Researcher: A leucine on a strand, set among serines and charged side chains, marks this site on RsmD, the 16S rRNA (guanine(966)-N(2))-methyltransferase from Alphaproteobacteria.

The target sequence is: MRVITGIAKGKKLISSKDNNIRPTSDKVKMGIFNVLSHGNVNFRFEDSAVLDLFSGSGALGIEALSRGANNCLFVDKSRESLSICEKNVISCNFSEKSSSKLFDLGSNRAFNYGSKFDLIFADPPYKNDFAPIIFNFLTNNQLFKKGSLIVIEESIDQKLTANKRFKQIANKVYGNTQVLFFEVI

The starting minibinder, of 92 residues, is: SKLKKYKKFMKELQKFAVENVLELSEEEYNILSEAKQAVYKLYKEYKKNGGEDPKTKKYRKKEYKKYKKIYKKKKFSKKFRKFLKKYIKLLK

Here is the predicted structure of the unmutated complex.
Amino acid sequence: MRVITGIAKGKKLISSKDNNIRPTSDKVKMGIFNVLSHGNVNFRFEDSAVLDLFSGSGALGIEALSRGANNCLFVDKSRESLSICEKNVISCNFSEKSSSKLFDLGSNRAFNYGSKFDLIFADPPYKNDFAPIIFNFLTNNQLFKKGSLIVIEESIDQKLTANKRFKQIANKVYGNTQVLFFEVI
Amino acid sequence: SKLKKYKKFMKELQKFAVENVLELSEEEYNILSEAKQAVYKLYKEYKKNGGEDPKTKKYRKKEYKKYKKIYKKKKFSKKFRKFLKKYIKLLK
Repeated sequence: MRVITGIAKGKKLISSKDNNIRPTSDKVKMGIFNVLSHGNVNFRFEDSAVLDLFSGSGALGIEALSRGANNCLFVDKSRESLSICEKNVISCNFSEKSSSKLFDLGSNRAFNYGSKFDLIFADPPYKNDFAPIIFNFLTNNQLFKKGSLIVIEESIDQKLTANKRFKQIANKVYGNTQVLFFEVI
Repeated sequence: SKLKKYKKFMKELQKFAVENVLELSEEEYNILSEAKQAVYKLYKEYKKNGGEDPKTKKYRKKEYKKYKKIYKKKKFSKKFRKFLKKYIKLLK
């Protein structure tokens, strides 16, 4: 996996060897950022704050940083995943723009983060149906503002129920994976 | 200079986190992440202002009190307590 575009273009990223963690493919990553960068979405990365939920190796958040995002918070419940993510962040020279938080979105513990994000990635494990957990987590912790974008990677078999707050503005299908794009109203 | 101290400590903090991440508790890991953000903020404001203005000093003192309290009340591994003591000294 390599950084596709921007400041760190071509930098090779370390992948997790953990069988419970599936890295986003280069094709899916390219498709996500093509949607974000063009058409009706036309997201401006400069000065943006990015949240990478279920970050794994950090591939999505790092790509956003490479394209000009101001900062990224990487969140995962796996110490091993965040260790790999940190190595990739260092390799790309994004240490000063990056934070990490070891957190299980399924827990009842307080998240305690006082910032809002412009772009939010979520790539939950397919088996656990994290969609309701993701929307509740973001809402309960006030992690977005009007116009924030939420990008959820999910199994094609999984149906996501949006609410009035989150308008689906795009989707893409890549084999057995779908990527859903939401805008906060 | 204070700027040099912040920059050096950010490197030390990052090295400590990378080397110890699999052994840290969730609380210890998240305190390191918060400390990284705090030191980055102090560095950035110091660099921007060409020194420590009153607002930055107030922030630094608030962080000092916070982590001194955490150090006193919480049980941590020996390695983490040693690191946290260095961080508190930086904020003093």

How do they meet?

Modeller: Every structure and effect here is a computed prediction, with no experimental confirmation. The binder's first helix lies against the target helix carrying Arg79 to Ile90. Its second helix follows the target strand from Ser98 to that leucine, Leu102. Each step modifies the current lead, meaning the best design so far.

Researcher: What does K36N do in the second helix?

Modeller: It ranks worse and is dropped. The binder's Lys36 forms a salt bridge with target Glu86 and hydrogen bonds to the backbone of Ser95 and Ser98. The variant has no reliable placement, but a shorter, neutral asparagine probably cannot span those partners.

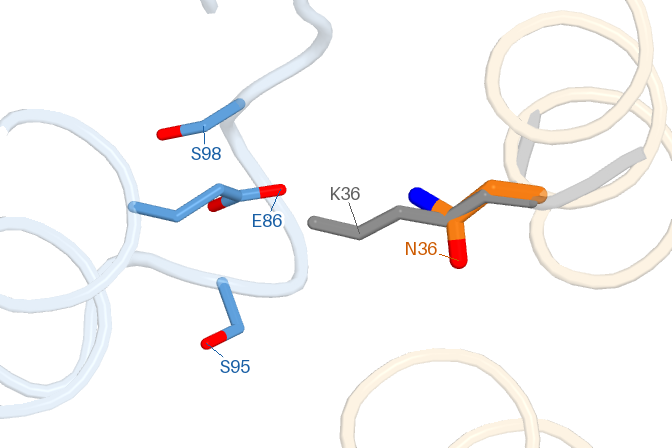
K36N is laid onto the earlier pose near Glu86, Ser95 and Ser98, with the old side chain gray, the new one orange and target residues blue. Throughout, dashed lines are the polar contacts of just the one model drawn; a bond that most other predictions lack is treated as absent in the text.

Researcher: And E26L, in the same helix?

Modeller: Computed binding goes down, so the starting design remains the current lead. The binder's Glu26 rests against target Leu102 and pairs with Arg109. Leucine cannot form that salt bridge, which may matter, though its own position is uncertain.

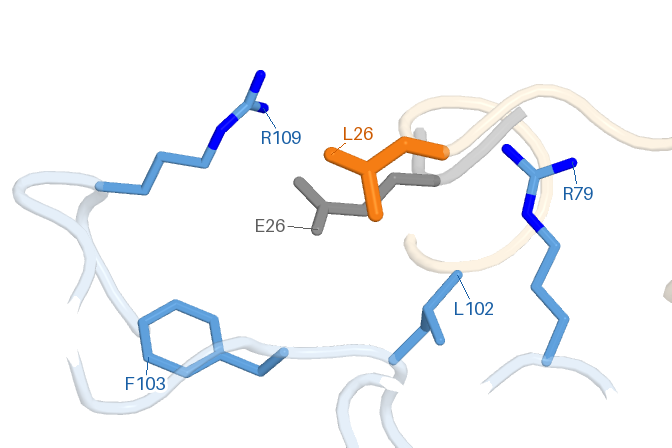
E26L is shown with target Arg79, Leu102, Phe103 and Arg109.

Researcher: What about M10F, in the first helix?

Modeller: It is predicted to improve binding and is carried forward. The binder's Met10 only grazes target Glu96, whereas Phe10 lies against both Ser95 and Glu96. The broad, rigid ring seems to cover this patch better than flexible methionine does.

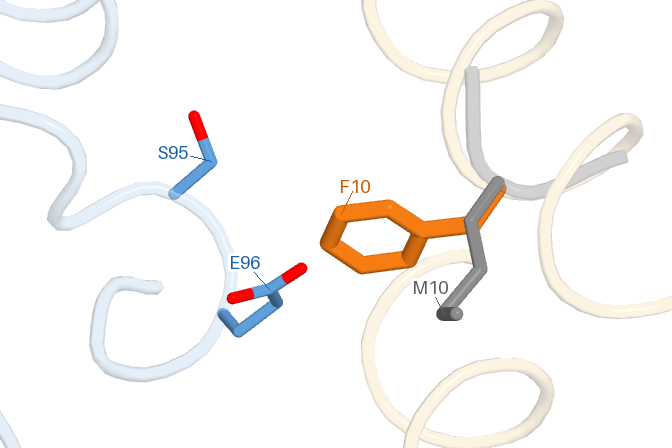
M10F is shown with target Ser95 and Glu96.

Researcher: With Phe10 in place, how does V18K fare?

Modeller: The calculation disfavors it, and valine stays. Val18, in the binder's first helix, lightly brushes target Ser83, Glu86 and Lys87. A lysine might be repelled by Lys87 despite the nearby glutamate, but there is no dependable structure to confirm that.

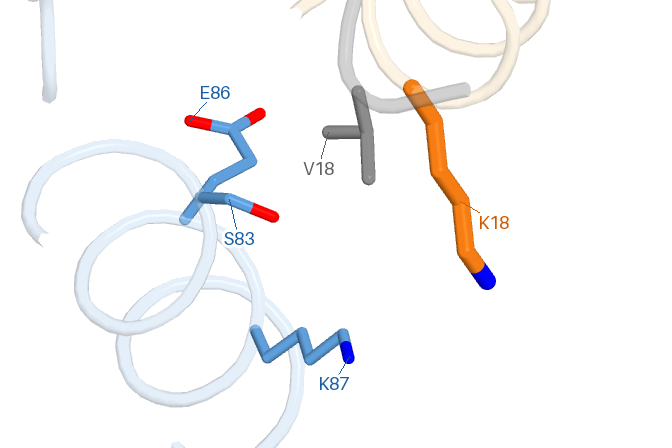
V18K is shown with target Ser83, Glu86 and Lys87.

Researcher: What happens with N30G, facing the strand?

Modeller: It ranks far worse and is discarded. The binder's Asn30 fits against target Lys101 and Leu102 and hydrogen bonds to the Leu102 backbone. How the variant sits is unclear. Glycine has no side chain to make those contacts and may also loosen the helix.

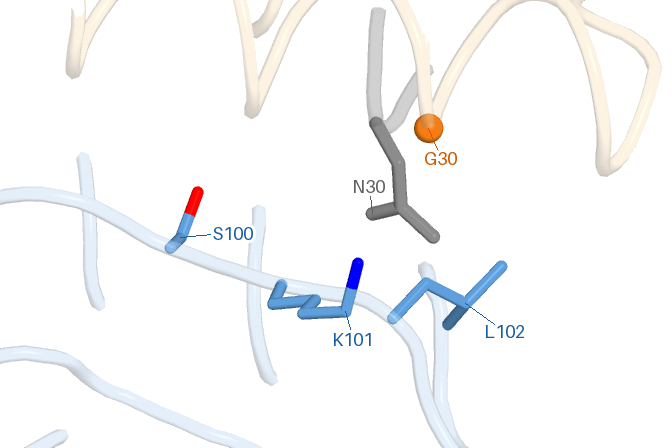
N30G is shown with target Ser100, Lys101 and Leu102.

Researcher: And the neighboring replacement, Y29H?

Modeller: Computed binding goes down sharply, so the current lead stands. Its Tyr29 lies against target Leu82 and Leu102 while hydrogen bonding to Glu86 and Ser100, bridging helix and strand. The variant cannot be placed with confidence. Histidine is aromatic and polar too, but probably too short for that bridge.

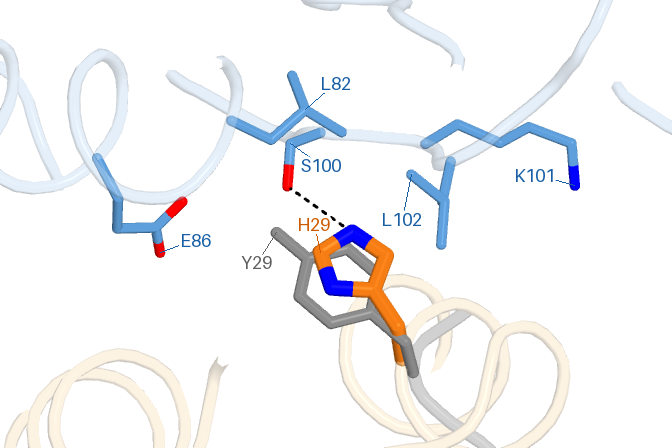
Y29H is shown with target Leu82, Glu86, Ser100 and Leu102.

Researcher: How about Y29L?

Modeller: It is predicted to impair binding severely, and Tyr29 is kept. No trustworthy arrangement emerges. Leucine could suit the target's leucines, but its side chain cannot hydrogen bond to Glu86 or Ser100, suggesting that hydrophobicity alone is insufficient here.

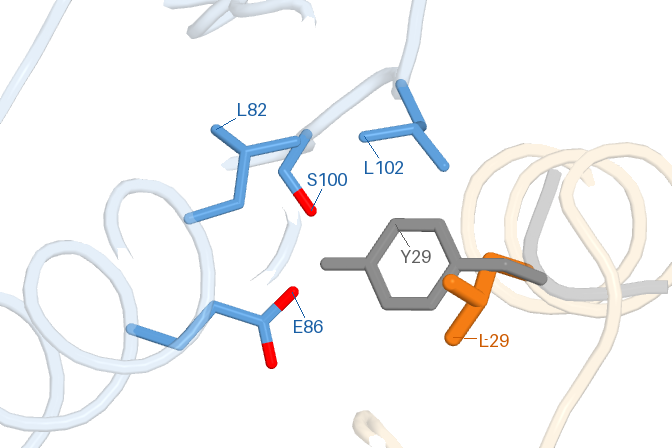
Y29L is shown with target Leu82, Glu86, Ser100 and Leu102.

Researcher: What does K11Y do in the first helix?

Modeller: It ranks far better and joins Phe10 in the current lead. The binder's Lys11 has no consistent target contact, while Tyr11 both leans on Glu96 and hydrogen bonds to it. The binder's Tyr40 also gains a hydrogen bond to Glu96. Tyrosine plausibly suits this glutamate by offering a ring to its carbon chain and a hydroxyl to its carboxylate.

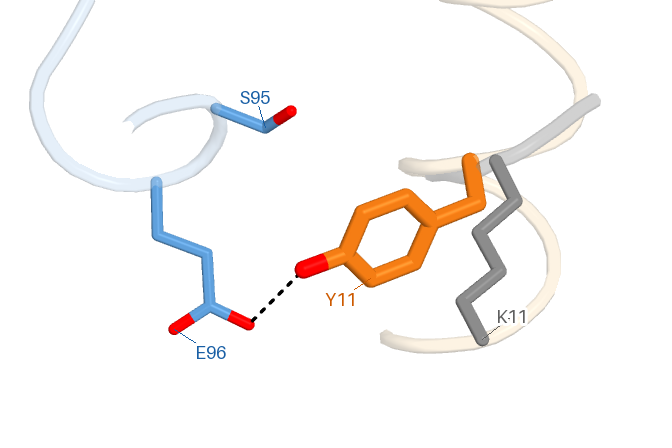
K11Y is shown with target Ser95 and Glu96.

Researcher: What comes of L22F/Y29R?

Modeller: The pair is strongly disfavored by the calculation, and neither is kept. Leu22, in the binder's first helix, sits against target Arg79 and Glu80, while Tyr29 bridges helix and strand. The variant's placement is unresolved. Losing the tyrosine may be enough, given the other replacements there, but the effect of Phe22 cannot be separated.

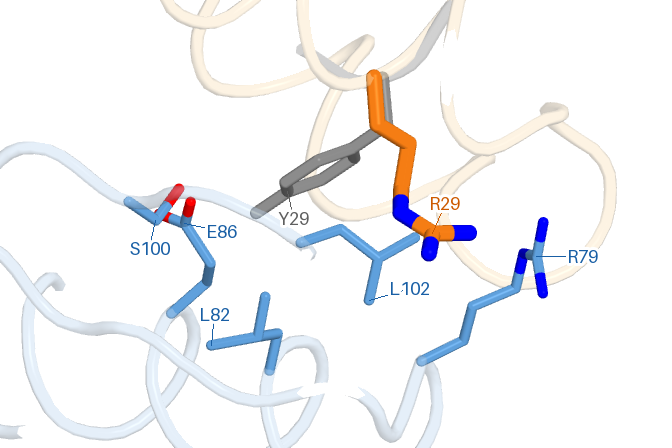
Y29R is laid onto the earlier pose near target Arg79, Leu82, Glu86, Ser100 and Leu102.

Researcher: And V18N/K36D?

Modeller: This step is predicted to destabilize the complex greatly and is dropped. In the current lead, Val18 rests on target Glu86 and Lys87, while Lys36 now only skims Ser95 and Ser98. Asparagine gives up a nonpolar surface, and aspartate could bring negative charge near Glu86. Either might contribute, and the new contacts are too uncertain to read.

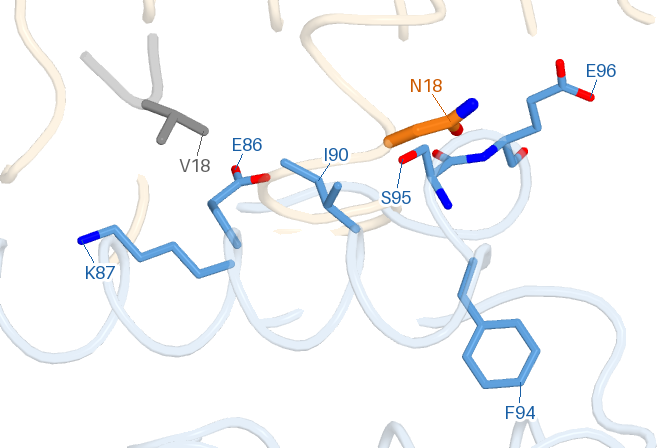
V18N is laid onto the earlier pose near target Glu86, Lys87, Ile90 and Ser95.

Researcher: What about K36L alone?

Modeller: It ranks far worse, so Lys36 stays. The variant lacks a convincing bound position, and the lysine's faint contacts with target Ser95 and Ser98 do not explain so large a loss. All replacements tried here remove a positive charge, which may be useful near target Glu86.

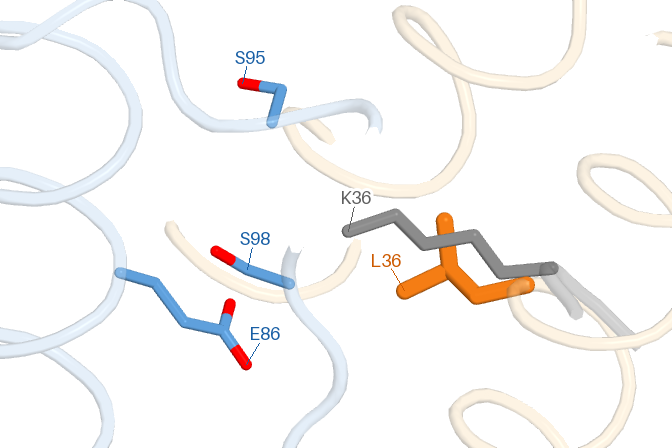
K36L is shown with target Glu86, Ser95 and Ser98.

Researcher: How does L24G/E26M turn out?

Modeller: Computed binding falls steeply, and both are set aside. In the binder's loop, Gly24 keeps the backbone hydrogen bond that Leu24 makes to target Arg79, and the binder's Val21 gains one to that arginine. Met26 still touches target Leu102 but loses the salt bridge to Arg109. The lost charge would fit the E26L result, though a floppier loop could also be responsible.

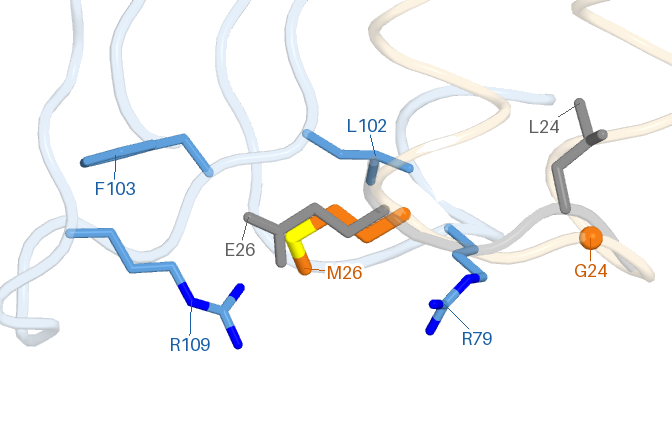
L24G/E26M is shown with target Arg79, Leu102, Phe103 and Arg109.

Researcher: And Q37F, farther along the second helix?

Modeller: The calculation heavily disfavors it, leaving the current lead unchanged. The binder's Gln37 lies against target Ser99 and hydrogen bonds to Tyr113. Phe37 loses that bond and hardly reaches Ser99, and the salt bridge from binder Lys7 to target Glu96 disappears too. These hydroxyl-bearing target residues appear to prefer an amide to a nonpolar ring.

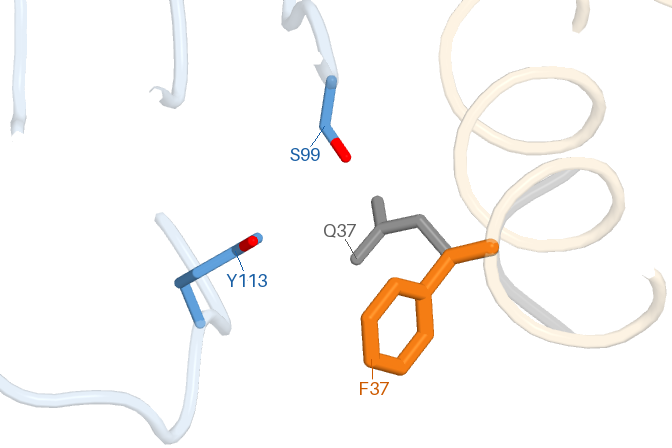
Q37F is shown with target Ser99 and Tyr113.

Researcher: What does N30S do?

Modeller: It is predicted to impair binding greatly, and Asn30 remains. Its contacts cannot be assigned reliably. Serine can hydrogen bond but may be too short to reach the target's Leu102 backbone or cover Lys101. Together with N30G, this suggests that asparagine's reach matters.

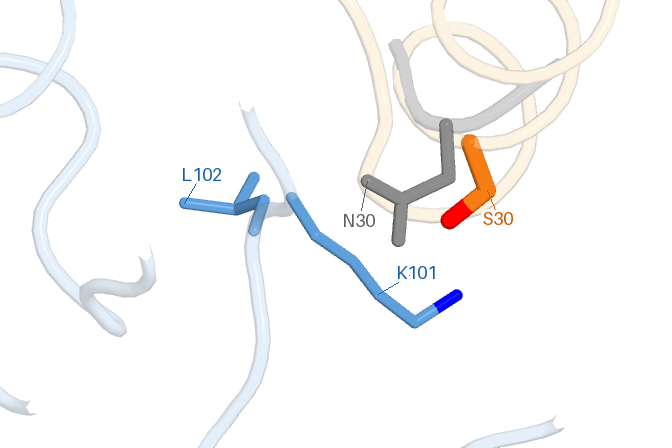
N30S is laid onto the earlier pose near target Lys101 and Leu102.

Researcher: What about V21I, late in the first helix?

Modeller: Computed binding goes up, and the replacement is carried forward. The binder's Val21 contacts target Arg79 and Ser83. Ile21 keeps both, reaches Leu82 and adds a backbone hydrogen bond to Arg79. The binder's Tyr29 loses its packing against Leu82 and Ser100, but the extra nonpolar bulk apparently more than compensates.

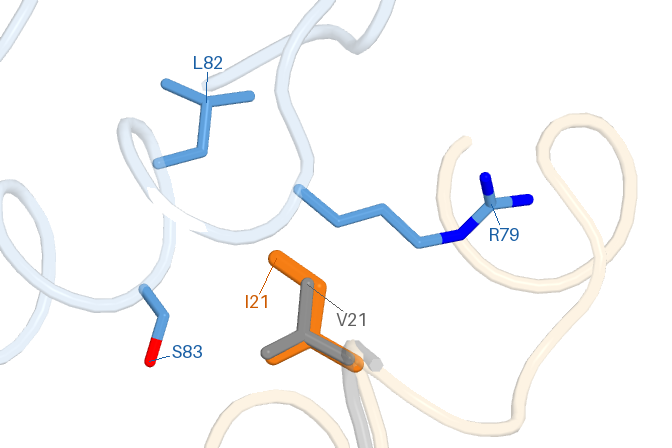
V21I is shown with target Arg79, Leu82 and Ser83.

Researcher: And I21E at that same position?

Modeller: It ranks far worse, so isoleucine stays. Glu21 touches and hydrogen bonds to target Ser83 but gives up Arg79 and Leu82. The binder's Leu22 also comes away from Arg79 and Glu80, although Tyr29 regains Leu82. A polar bond seems a poor exchange for snug packing along this helix.

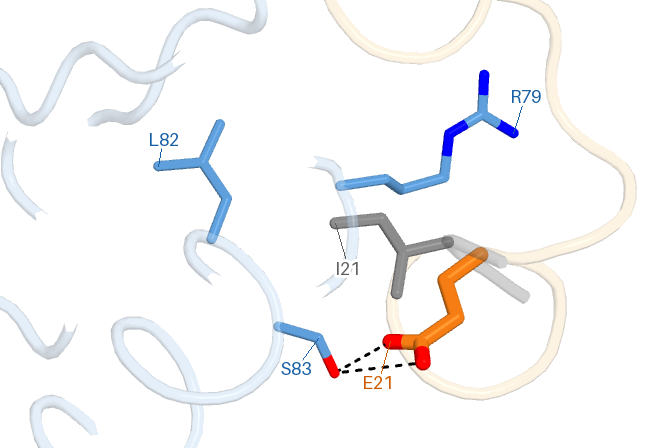
I21E is shown with target Arg79, Leu82 and Ser83.

Researcher: How does K7Y/V18L fare?

Modeller: It is predicted to stabilize the complex and becomes the current lead. In the binder's first helix, Tyr7 trades the lysine's salt bridge with target Glu96 for a glancing touch. Leu18 lies against Ser83 and Lys87, where valine contacts Glu86, and the binder's Gln37 gains a hydrogen bond to Ser99. Leucine's longer reach may help, but neither replacement is tested alone, so the credit belongs to the pair.

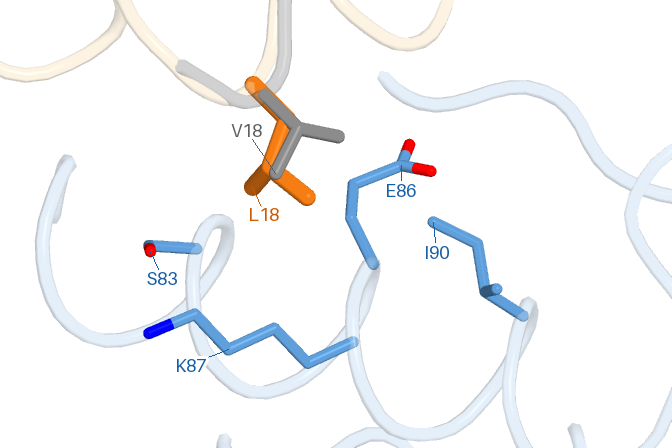
V18L is shown with target Ser83, Glu86, Lys87 and Ile90.

Researcher: Which design is best overall?

Modeller: The one carrying K7Y/M10F/K11Y/V18L/V21I. It ranks far better than the start, and its interface is predicted with confidence.

Its sequence is: SKLKKYYKFFYELQKFALENILELSEEEYNILSEAKQAVYKLYKEYKKNGGEDPKTKKYRKKEYKKYKKIYKKKKFSKKFRKFLKKYIKLLK

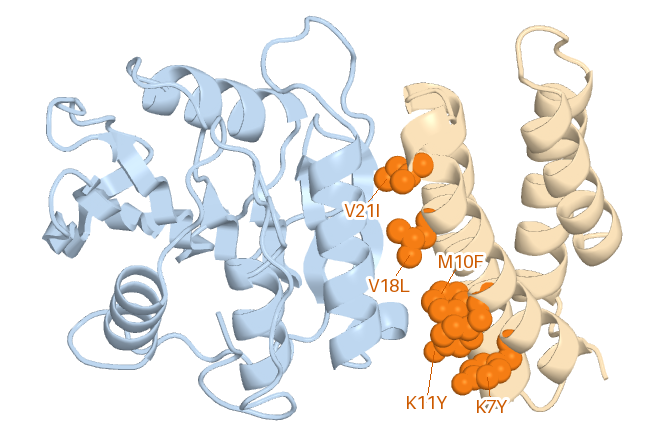
The final complex shows the target in pale blue and the binder in pale orange, with side chains that differ from the start as orange spheres.

Researcher: What does this target want from a binder?

Modeller: On the binder's first helix, the predictions favor aromatic rings at positions 10 and 11 over target Ser95 and Glu96, especially a hydrogen-bonding tyrosine at 11. Along the target helix from Arg79 to Lys87, they favor nonpolar side chains: isoleucine at 21 beside the retained Leu22, and leucine at 18, which is supported only together with Tyr7.

On the second helix, they favor keeping specific polar groups. Tyr29 links target Glu86 to Ser100, Asn30 meets the Leu102 backbone, and Gln37 reaches Ser99 and Tyr113. The binder's Glu26 and Lys36 are also preferred to the replacements tried, although their salt bridges are not evident in the final interface. The predictions argue against putting a charge at 18 or 21, removing it at 26 or 36, shortening Asn30, or exchanging Tyr29 or Gln37 for side chains that cannot reproduce their hydrogen bonds.